# Editing a minibinder against the SKP1-like protein of Erythroxylum novogranatense

Target sequence: MLKIRTSDDQTFEVEGHLAIKSQTLKFLVDDDVVGDVIPLPNVDGPTMAKIIEWWKEHVDQDGNPTDELKSWEAKFLDVDTDTLYDLLMAANYLNINDLLHKICRKVADLIKGKSVTAIRELFNIPSDFTPEEEAEIRKNNAWAFQ

Starting minibinder: SEYERILSQFYQIIPPRTLGERSIRFLEQLKSVFQRAIDDPSVDEEEKEEFRAVQAFIANVLEIERRKREERRQ

Computed backbone of the complex, before any changes:
């Protein structure tokens, strides 16, 4: 059991066989230094809970993922940009490579969709137009606002 | 390329304004994470090539925004 304290002071106890999916935490499990609480200053409780959910869903993953697992992963990553950012930061900090690669896949798919609105939302780009200008742009460029 | 066309359309429709600090930080983190995936041997080469194209798109956005910030500071 690893004891983890998140940035918002929540404590999680995580089984070692789940935690080794983090290359960062794997070193602590392998070195048997798990007596103390491990602070994660860049991961909040809700994000840690989602990461544990990811690990539990992937505990018996051998070979190519099933269609059911692929569908679950798509729903797991169907989140707003702030949540996706938190997952990215946590997965990067904890070195969770499979999650990082799926986030890269999600971002690539959003950009390939070619929706200006989706790309604006992904990058948190605010509209600089007045309501009148926005209406005129939407009228003249309906193909970009689907 | 497909991504160059998307970049052009993106800036053609929306007036050039500077992205906020959070957006820039997010894009920089994405660029770094894509580099990690590109460097990971477990990712196949076809997917790496796509990730390189996406990373280049992100880098182009960052460069455009950097130039906007320099011009505004003058």
């Amino acid at each position: 059991m690893l004891k983890i304290r998140t940035s918002d002071d929540q404590t999680f106890e995580v089984e070692g066989h789940l935690a080794i999916k983090s290359q960062t935490l794997k070193f602590l499990v392998d070195d048997d230094v798990v007596g103390d609480v491990i602070p994660l200053p860049n991961v909040d409780g809700p994000t840690m809970a989602k990461i544990i959910e990811w690990w539990k869903e992937h505990v018996d993953q051998d070979g190519n993922p099933t269609d059911e697992l692929k569908s679950w992963e798509a729903k797991f990553l169907d989140v707003d940009t702030d949540t996706l950012y938190d997952l990215l930061m946590a997965a990067n900090y904890l070195n969770i490579n499979d999650l990082l690669h799926k986030i890269c896949r999600k971002v690539a798919d959003l950009i390939k969709g070619k929706s200006v609105t989706a790309i604006r939302e992904l990058f948190n780009i605010p509209s600089d137009f007045t309501p009148e200008e926005e209406a005129e742009i939407r009228k003249n460029n309906a193909w970009a606002f689907q | 390329s497909e991504y160059e066309r998307i970049l052009s359309q993106f800036y053609q429709i929306i007036p050039p304004r500077t992205l906020g600090e959070r957006s820039i930080r997010f894009l920089e983190q994405l660029k770094s994470v894509f580099q990690r995936a590109i460097d990971d041997p477990s990712v196949d080469e076809e997917e790496k090539e796509e990730f390189r194209a996406v990373q280049a798109f992100i880098a182009n956005v960052l460069e455009i925004e950097r130039r906007k910030r320099e011009e505004r500071r003058q």

Every structure and change in binding described here was predicted by computer, not measured.

## The binder's second and third helices

The first mutant, R17K with F34A, likely bound neither more tightly nor more loosely than its parent, the starting design. In the binder's first loop, Lys17 gave up arginine's salt bridge to target Asp128. On helix 2, Phe34 had rested against target Cys104 and Val107, whereas alanine only grazed Cys104. The binder shifted, and its helix 1 met target Thr24, Phe27 and Leu28, perhaps offsetting the losses.

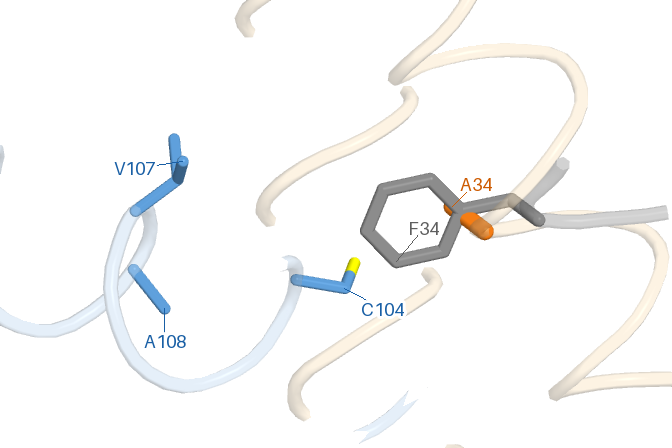
Binder edit F34A beside target Cys104, Val107 and Ala108, with the old side chain gray, the new one orange and target residues blue. Throughout, dashed lines are the polar contacts of just the one model drawn; the text goes by what most predictions agree on, which may be fewer bonds.

Judged against the parent, the L27I and F51D mutant had a far looser predicted hold. Ile27, on binder helix 2, kept leucine's contact with target Phe123 and added Ile125. On helix 3, Phe51 had lain against target Cys104 and Arg105, but aspartate offered only a salt bridge to Arg105, and the binder moved. A small charged group was probably a poor substitute for the ring's broad nonpolar face.

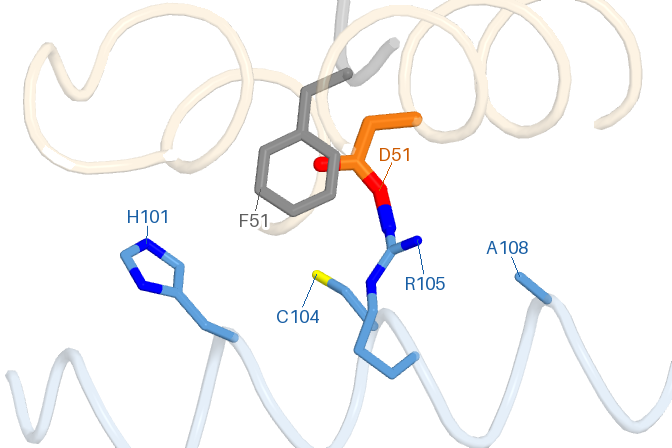
Binder edit F51D with target His101, Cys104, Arg105 and Ala108.

Against the target, R36K with D40R performed on par with the parent in the predictions. Arg36, on binder helix 2, had hydrogen-bonded to target Asn92, Asn95 and Asn97, and lysine kept the Asn92 and Asn95 side chains as partners. In the following loop, Arg40 leaned on target Asn97, abandoning aspartate's hydrogen bond to His101. Binder Glu47 took up that histidine, which may have compensated.

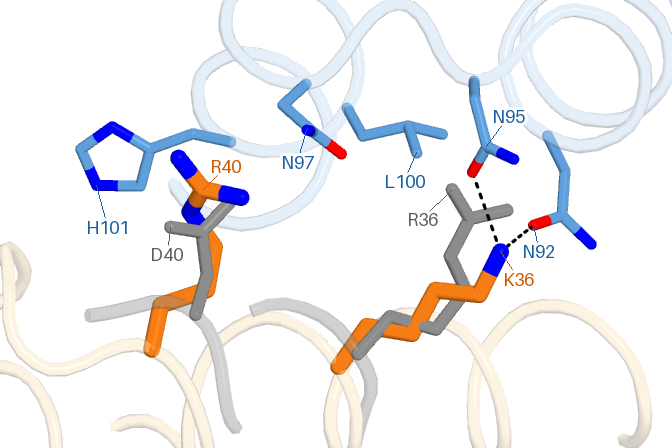
Binder edits R36K and D40R with target Asn92, Asn95, Asn97 and His101.

F26I with E50F likely made a much looser binder than the parent. Phe26, on binder helix 2, had spanned target Thr81, Tyr85, Leu88 and Leu122; the shorter isoleucine reached only Tyr85. On helix 3, Phe50 replaced glutamate's salt bridges to target Arg105 and Lys112 with packing against them and Ala108. The pose shifted, and either edit could have been responsible.

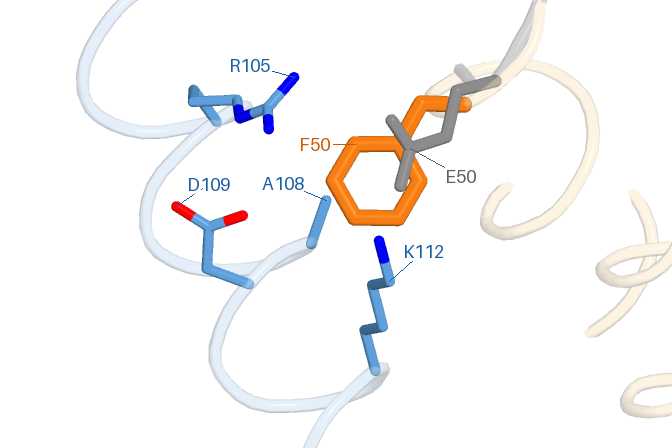
Binder edit E50F near target Arg105, Ala108 and Lys112, with the old binder superimposed on the new pose.

With Q9D and V33L, the modelled hold was neither firmer nor looser than the parent's. Asp9, on binder helix 1, touched target Trp143 as glutamine had. On helix 2, Leu33 kept valine's contacts with target Leu88 and Leu100 while trading Asn92 for Ile103 and Cys104. This largely nonpolar patch apparently accommodated either aliphatic side chain.

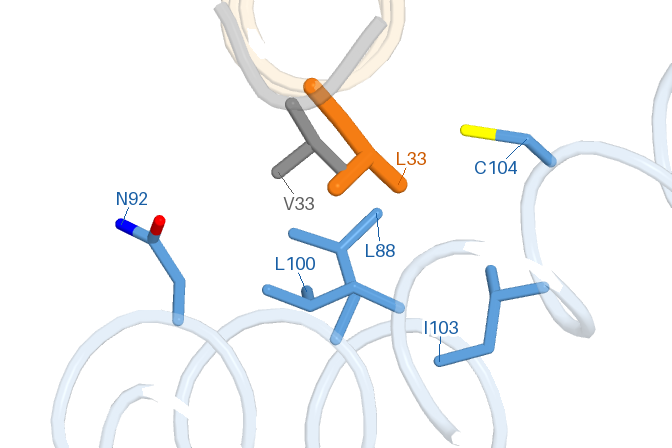
Binder edit V33L among target Leu88, Leu100, Ile103 and Cys104.

The E47R and E50Q mutant was predicted to perform far worse than the parent. Both helix 3 glutamates had formed salt bridges with target Arg105. Now binder Arg47 set a positive charge beside that arginine, while neutral Gln50 merely rested on target Ala108, and the binder slid. Turning attraction into repulsion was a plausible cause.

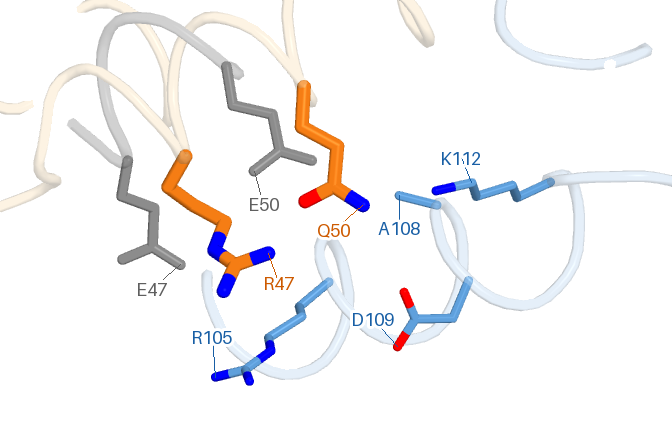
Binder edits E47R and E50Q facing target Arg105, Ala108, Asp109 and Lys112.

F26R with V54I likely made the binder tighter, and this mutant became the parent. Binder Arg26 surrendered much of phenylalanine's packing but stayed on target Tyr85 and formed a salt bridge with Asp82. Arginine's long stem and charged tip could suit an aromatic residue next to an acid, a pairing isoleucine could not exploit. On helix 3, the larger Ile54 added target Ile111 to valine's contact with Ala108. The pose adjusted, and neither edit could be credited alone.

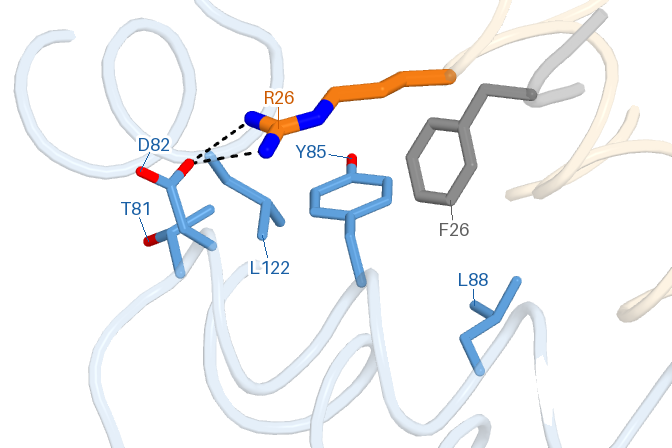
Binder edit F26R with target Thr81, Asp82, Tyr85, Leu88 and Leu122.

Judged against this new parent, Y11N with E50Y had a looser computed hold. On binder helix 1, Tyr11 had lacked a steady partner, and asparagine only brushed target Ala144 and Phe145. Binder Tyr50 exchanged the salt bridge to target Arg105 for packing on Ala108 and Lys112 and a hydrogen bond to the Ala108 backbone. The bulky ring may have driven the accompanying shift, which separated binder Arg22 from target Asp82.

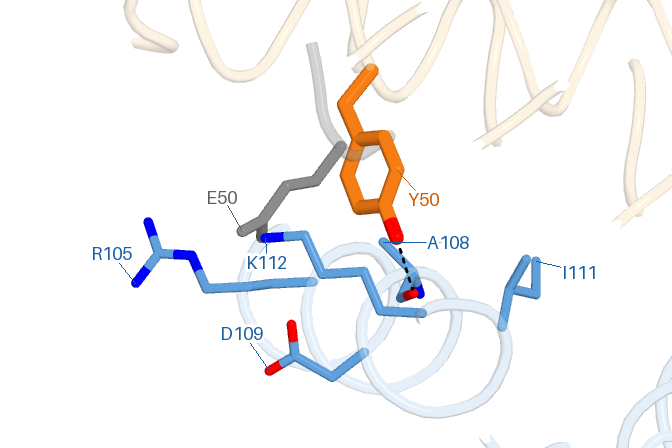
Binder edit E50Y beside target Arg105, Ala108 and Lys112.

The E50I and R67F mutant was expected to perform about as well as the parent. Binder Ile50 made only glancing contact with target Arg105 and Ala108, and position 67, farther along helix 3, had no stable partner before or after. The salt bridge from position 50 therefore seemed dispensable, although new packing by binder Phe10 on target Lys114, Val116 and Trp143 might have masked a cost.

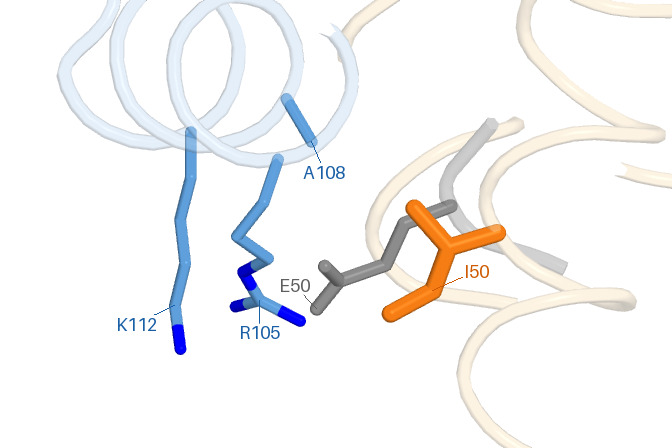
Binder edit E50I near target Arg105, Ala108 and Lys112.

S23L with R36E likely left the binder looser than the parent. Early in helix 2, Ser23 had hydrogen-bonded to target Asn124; leucine, lacking a hydroxyl, settled against Arg120 and Ile125 instead. Binder Glu36 scarcely reached target Asn92, losing arginine's hydrogen bonds to the asparagine cluster. The binder took a different pose, possibly because both ends of the helix had lost polar anchors.

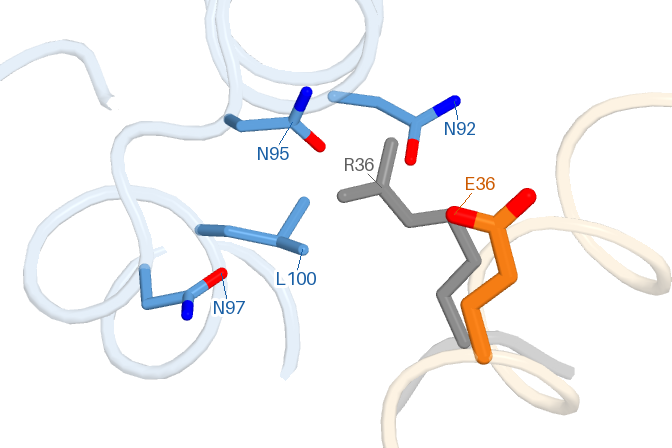
Binder edit R36E with target Asn92, Asn95, Asn97 and Leu100.

## The binder's first loop and the interface margins

With E2V and E63D, the predicted grip was no firmer or looser than the parent's. Glu2, on binder helix 1, had only skimmed target Lys112, and valine found no steady partner. Position 63 on helix 3 had none with either acid, so there was apparently little to lose.

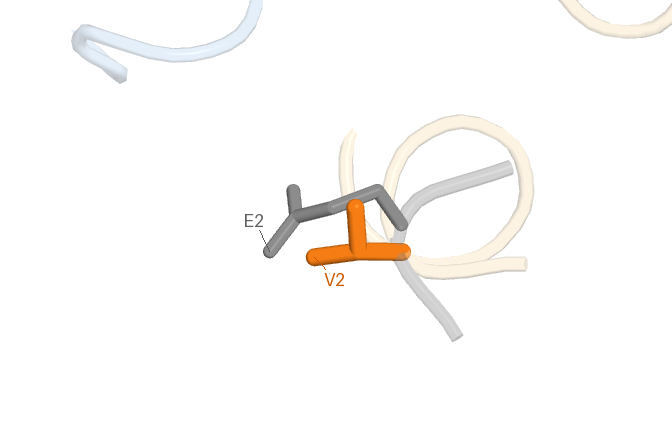
Binder edit E2V, with the old binder superimposed on the new pose and no target residue near enough to draw.

P15S with R67Q performed on par with the parent in the predictions. In the binder's first loop, Pro15 had touched target Ile125 and Phe129. Serine retained Phe129 and hydrogen-bonded to Asp128, seemingly an even trade. Binder Gln67, like the arginine before it, stayed out of the interface.

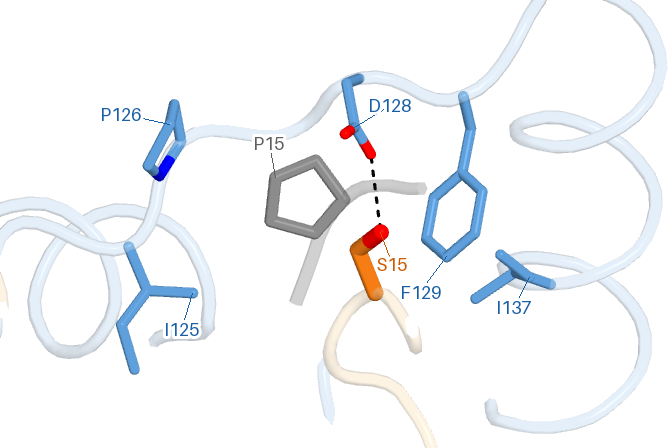
Binder edit P15S beside target Ile125, Asp128 and Phe129.

Y11V with P16K likely made the binder neither tighter nor looser. Binder position 11 still had no lasting contact. In the loop, Pro16 had barely met target Phe129, whereas lysine packed against it, formed a salt bridge with Glu133 and made a backbone hydrogen bond to Asp128. These additions brought no clear benefit, perhaps because binder Pro15 lost Phe129.

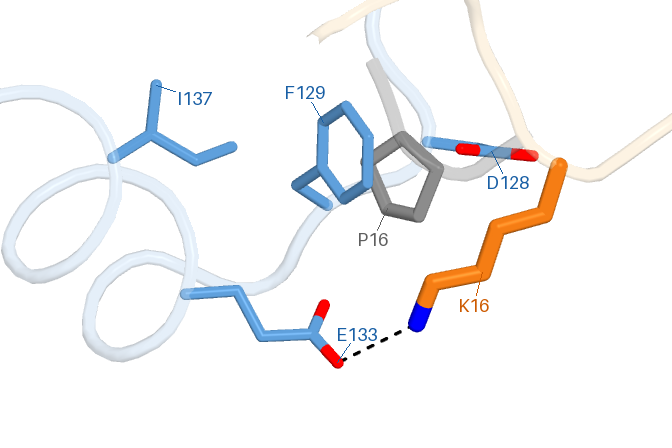
Binder edit P16K with target Asp128, Phe129 and Glu133.

## The binder's contacts around target Arg105, Asp82 and Asn92

Judged against the parent, F51L with F57A had a looser modelled hold. Binder Phe51 had covered target His101, Cys104 and Arg105, but leucine only grazed Cys104 and Ala108. Farther along helix 3, Ala57 lost phenylalanine's contact with target Phe123. Together with the earlier F51D mutant, this suggested that position 51 needed a broad ring, though both results involved a second edit.

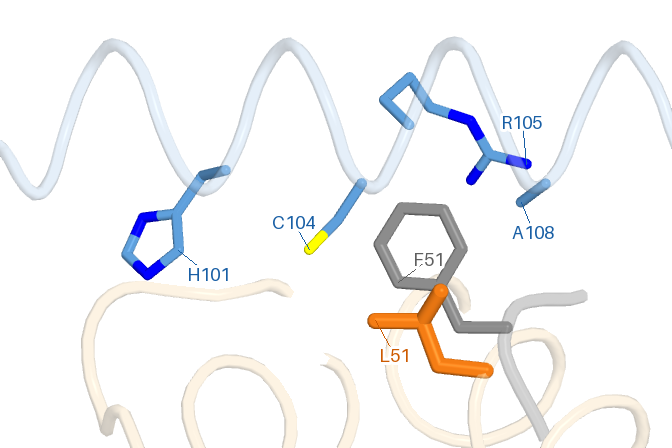
Binder edit F51L with target His101, Cys104, Arg105 and Ala108.

The R5M and R22K mutant was predicted to match the parent's performance. On binder helix 1, methionine dropped arginine's faint contact with target Lys114. On helix 2, Lys22 rested on target Asn124 instead of pairing with Asp82 as arginine had. Binder Arg26 still engaged that aspartate, which may have cushioned the loss.

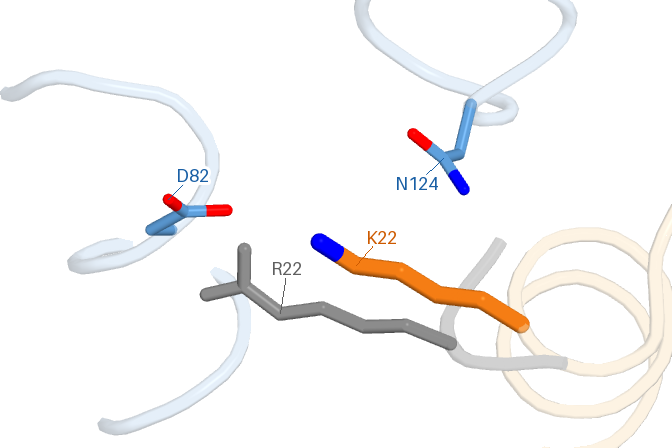
Binder edit R22K with target Asp82 and Asn124.

P15A with R36K likely produced a tighter binder, which became the parent. Ala15 relinquished the loop proline's contacts with target Ile125 and Phe129. Binder Lys36 hydrogen-bonded to the side chain and backbone of target Asn92 and lay against Leu100, but let go of Asn95 and Asn97. These local changes did not explain the gain, and R36K had earlier been neutral alongside D40R. The benefit may have come from helix 1, where binder Leu7, Phe10 and Ile13 newly met target Phe123, Val116 and Trp143, respectively.

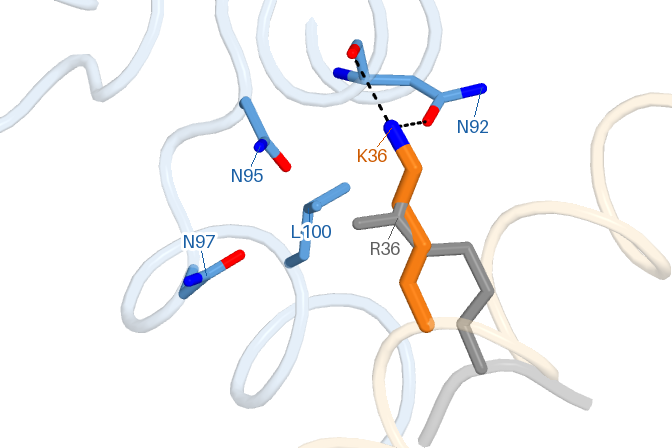
Binder edit R36K with target Asn92, Asn95, Asn97 and Leu100.

Compared with that parent, L27F with E47D had a looser predicted grip. Binder Phe27 kept target Phe123 and added Ile125, as isoleucine had. Binder Asp47 preserved the salt bridge to target Arg105 but lost glutamate's hydrogen bond and packing with His101. Aspartate was probably too short to serve both partners, though the larger ring at 27 could also have contributed.

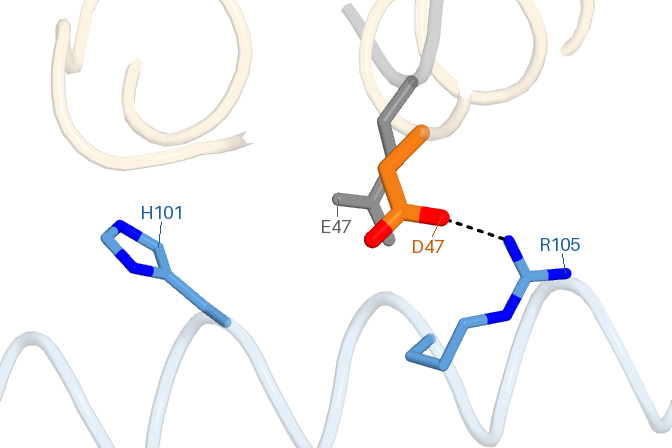
Binder edit E47D with target His101 and Arg105.

Q9I with E50D was computed to perform worse than the parent. Binder Ile9 added target Val116 to glutamine's contact with Trp143, and binder Asp50 formed salt bridges with target Lys112 as well as Arg105. Neither change explained the decline, which may have reflected binder Tyr3 losing target Arg105, Ala108 and Ile111.

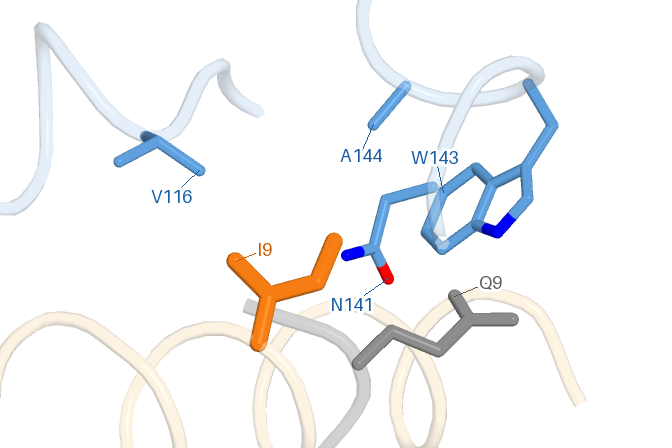
Binder edit Q9I near target Val116 and Trp143, with the old binder superimposed on the new pose.

## The whole interface

The best design carried P15A, F26R, R36K and V54I. Its interface was confidently modelled, and it was predicted to bind better than the starting design.

Final minibinder: SEYERILSQFYQIIAPRTLGERSIRRLEQLKSVFQKAIDDPSVDEEEKEEFRAIQAFIANVLEIERRKREERRQ

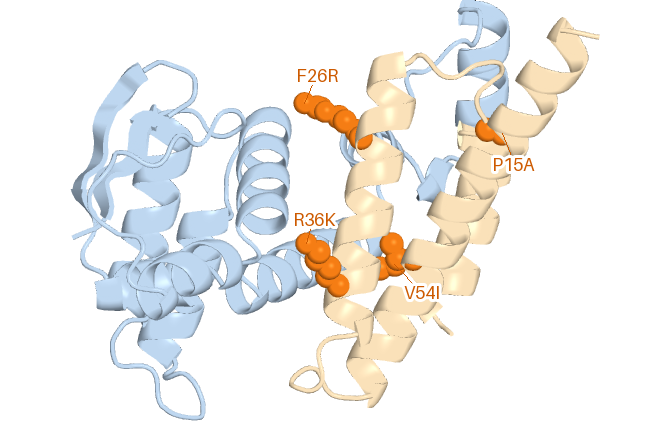
The final complex, with the target pale blue, the binder pale orange and side chains that differ from the start shown as orange spheres.

Because edits came in pairs, preferences at single positions remained inferences. The predictions favored a nonpolar core, with binder Phe51 over target Cys104 and Arg105, Ile54 against Ala108 and Ile111, and Leu27 and Phe57 on Phe123. Binder Tyr3, Leu7, Phe10 and Ile13 extended this packing from target Ala108 to Val116 and Trp143.

Around that core, they favored polar side chains of suitable reach: binder Arg26 for target Asp82 and Tyr85, Ser23 for Asn124, lysine or arginine at 36 for Asn92, and Glu47 for His101 and Arg105. Binder positions 2, 5, 15, 16, 63 and 67 appeared tolerant. The predictions argued against a positive or shortened side chain at binder position 47, an acid at 36, an aromatic ring at 50 and removal of the ring at 51.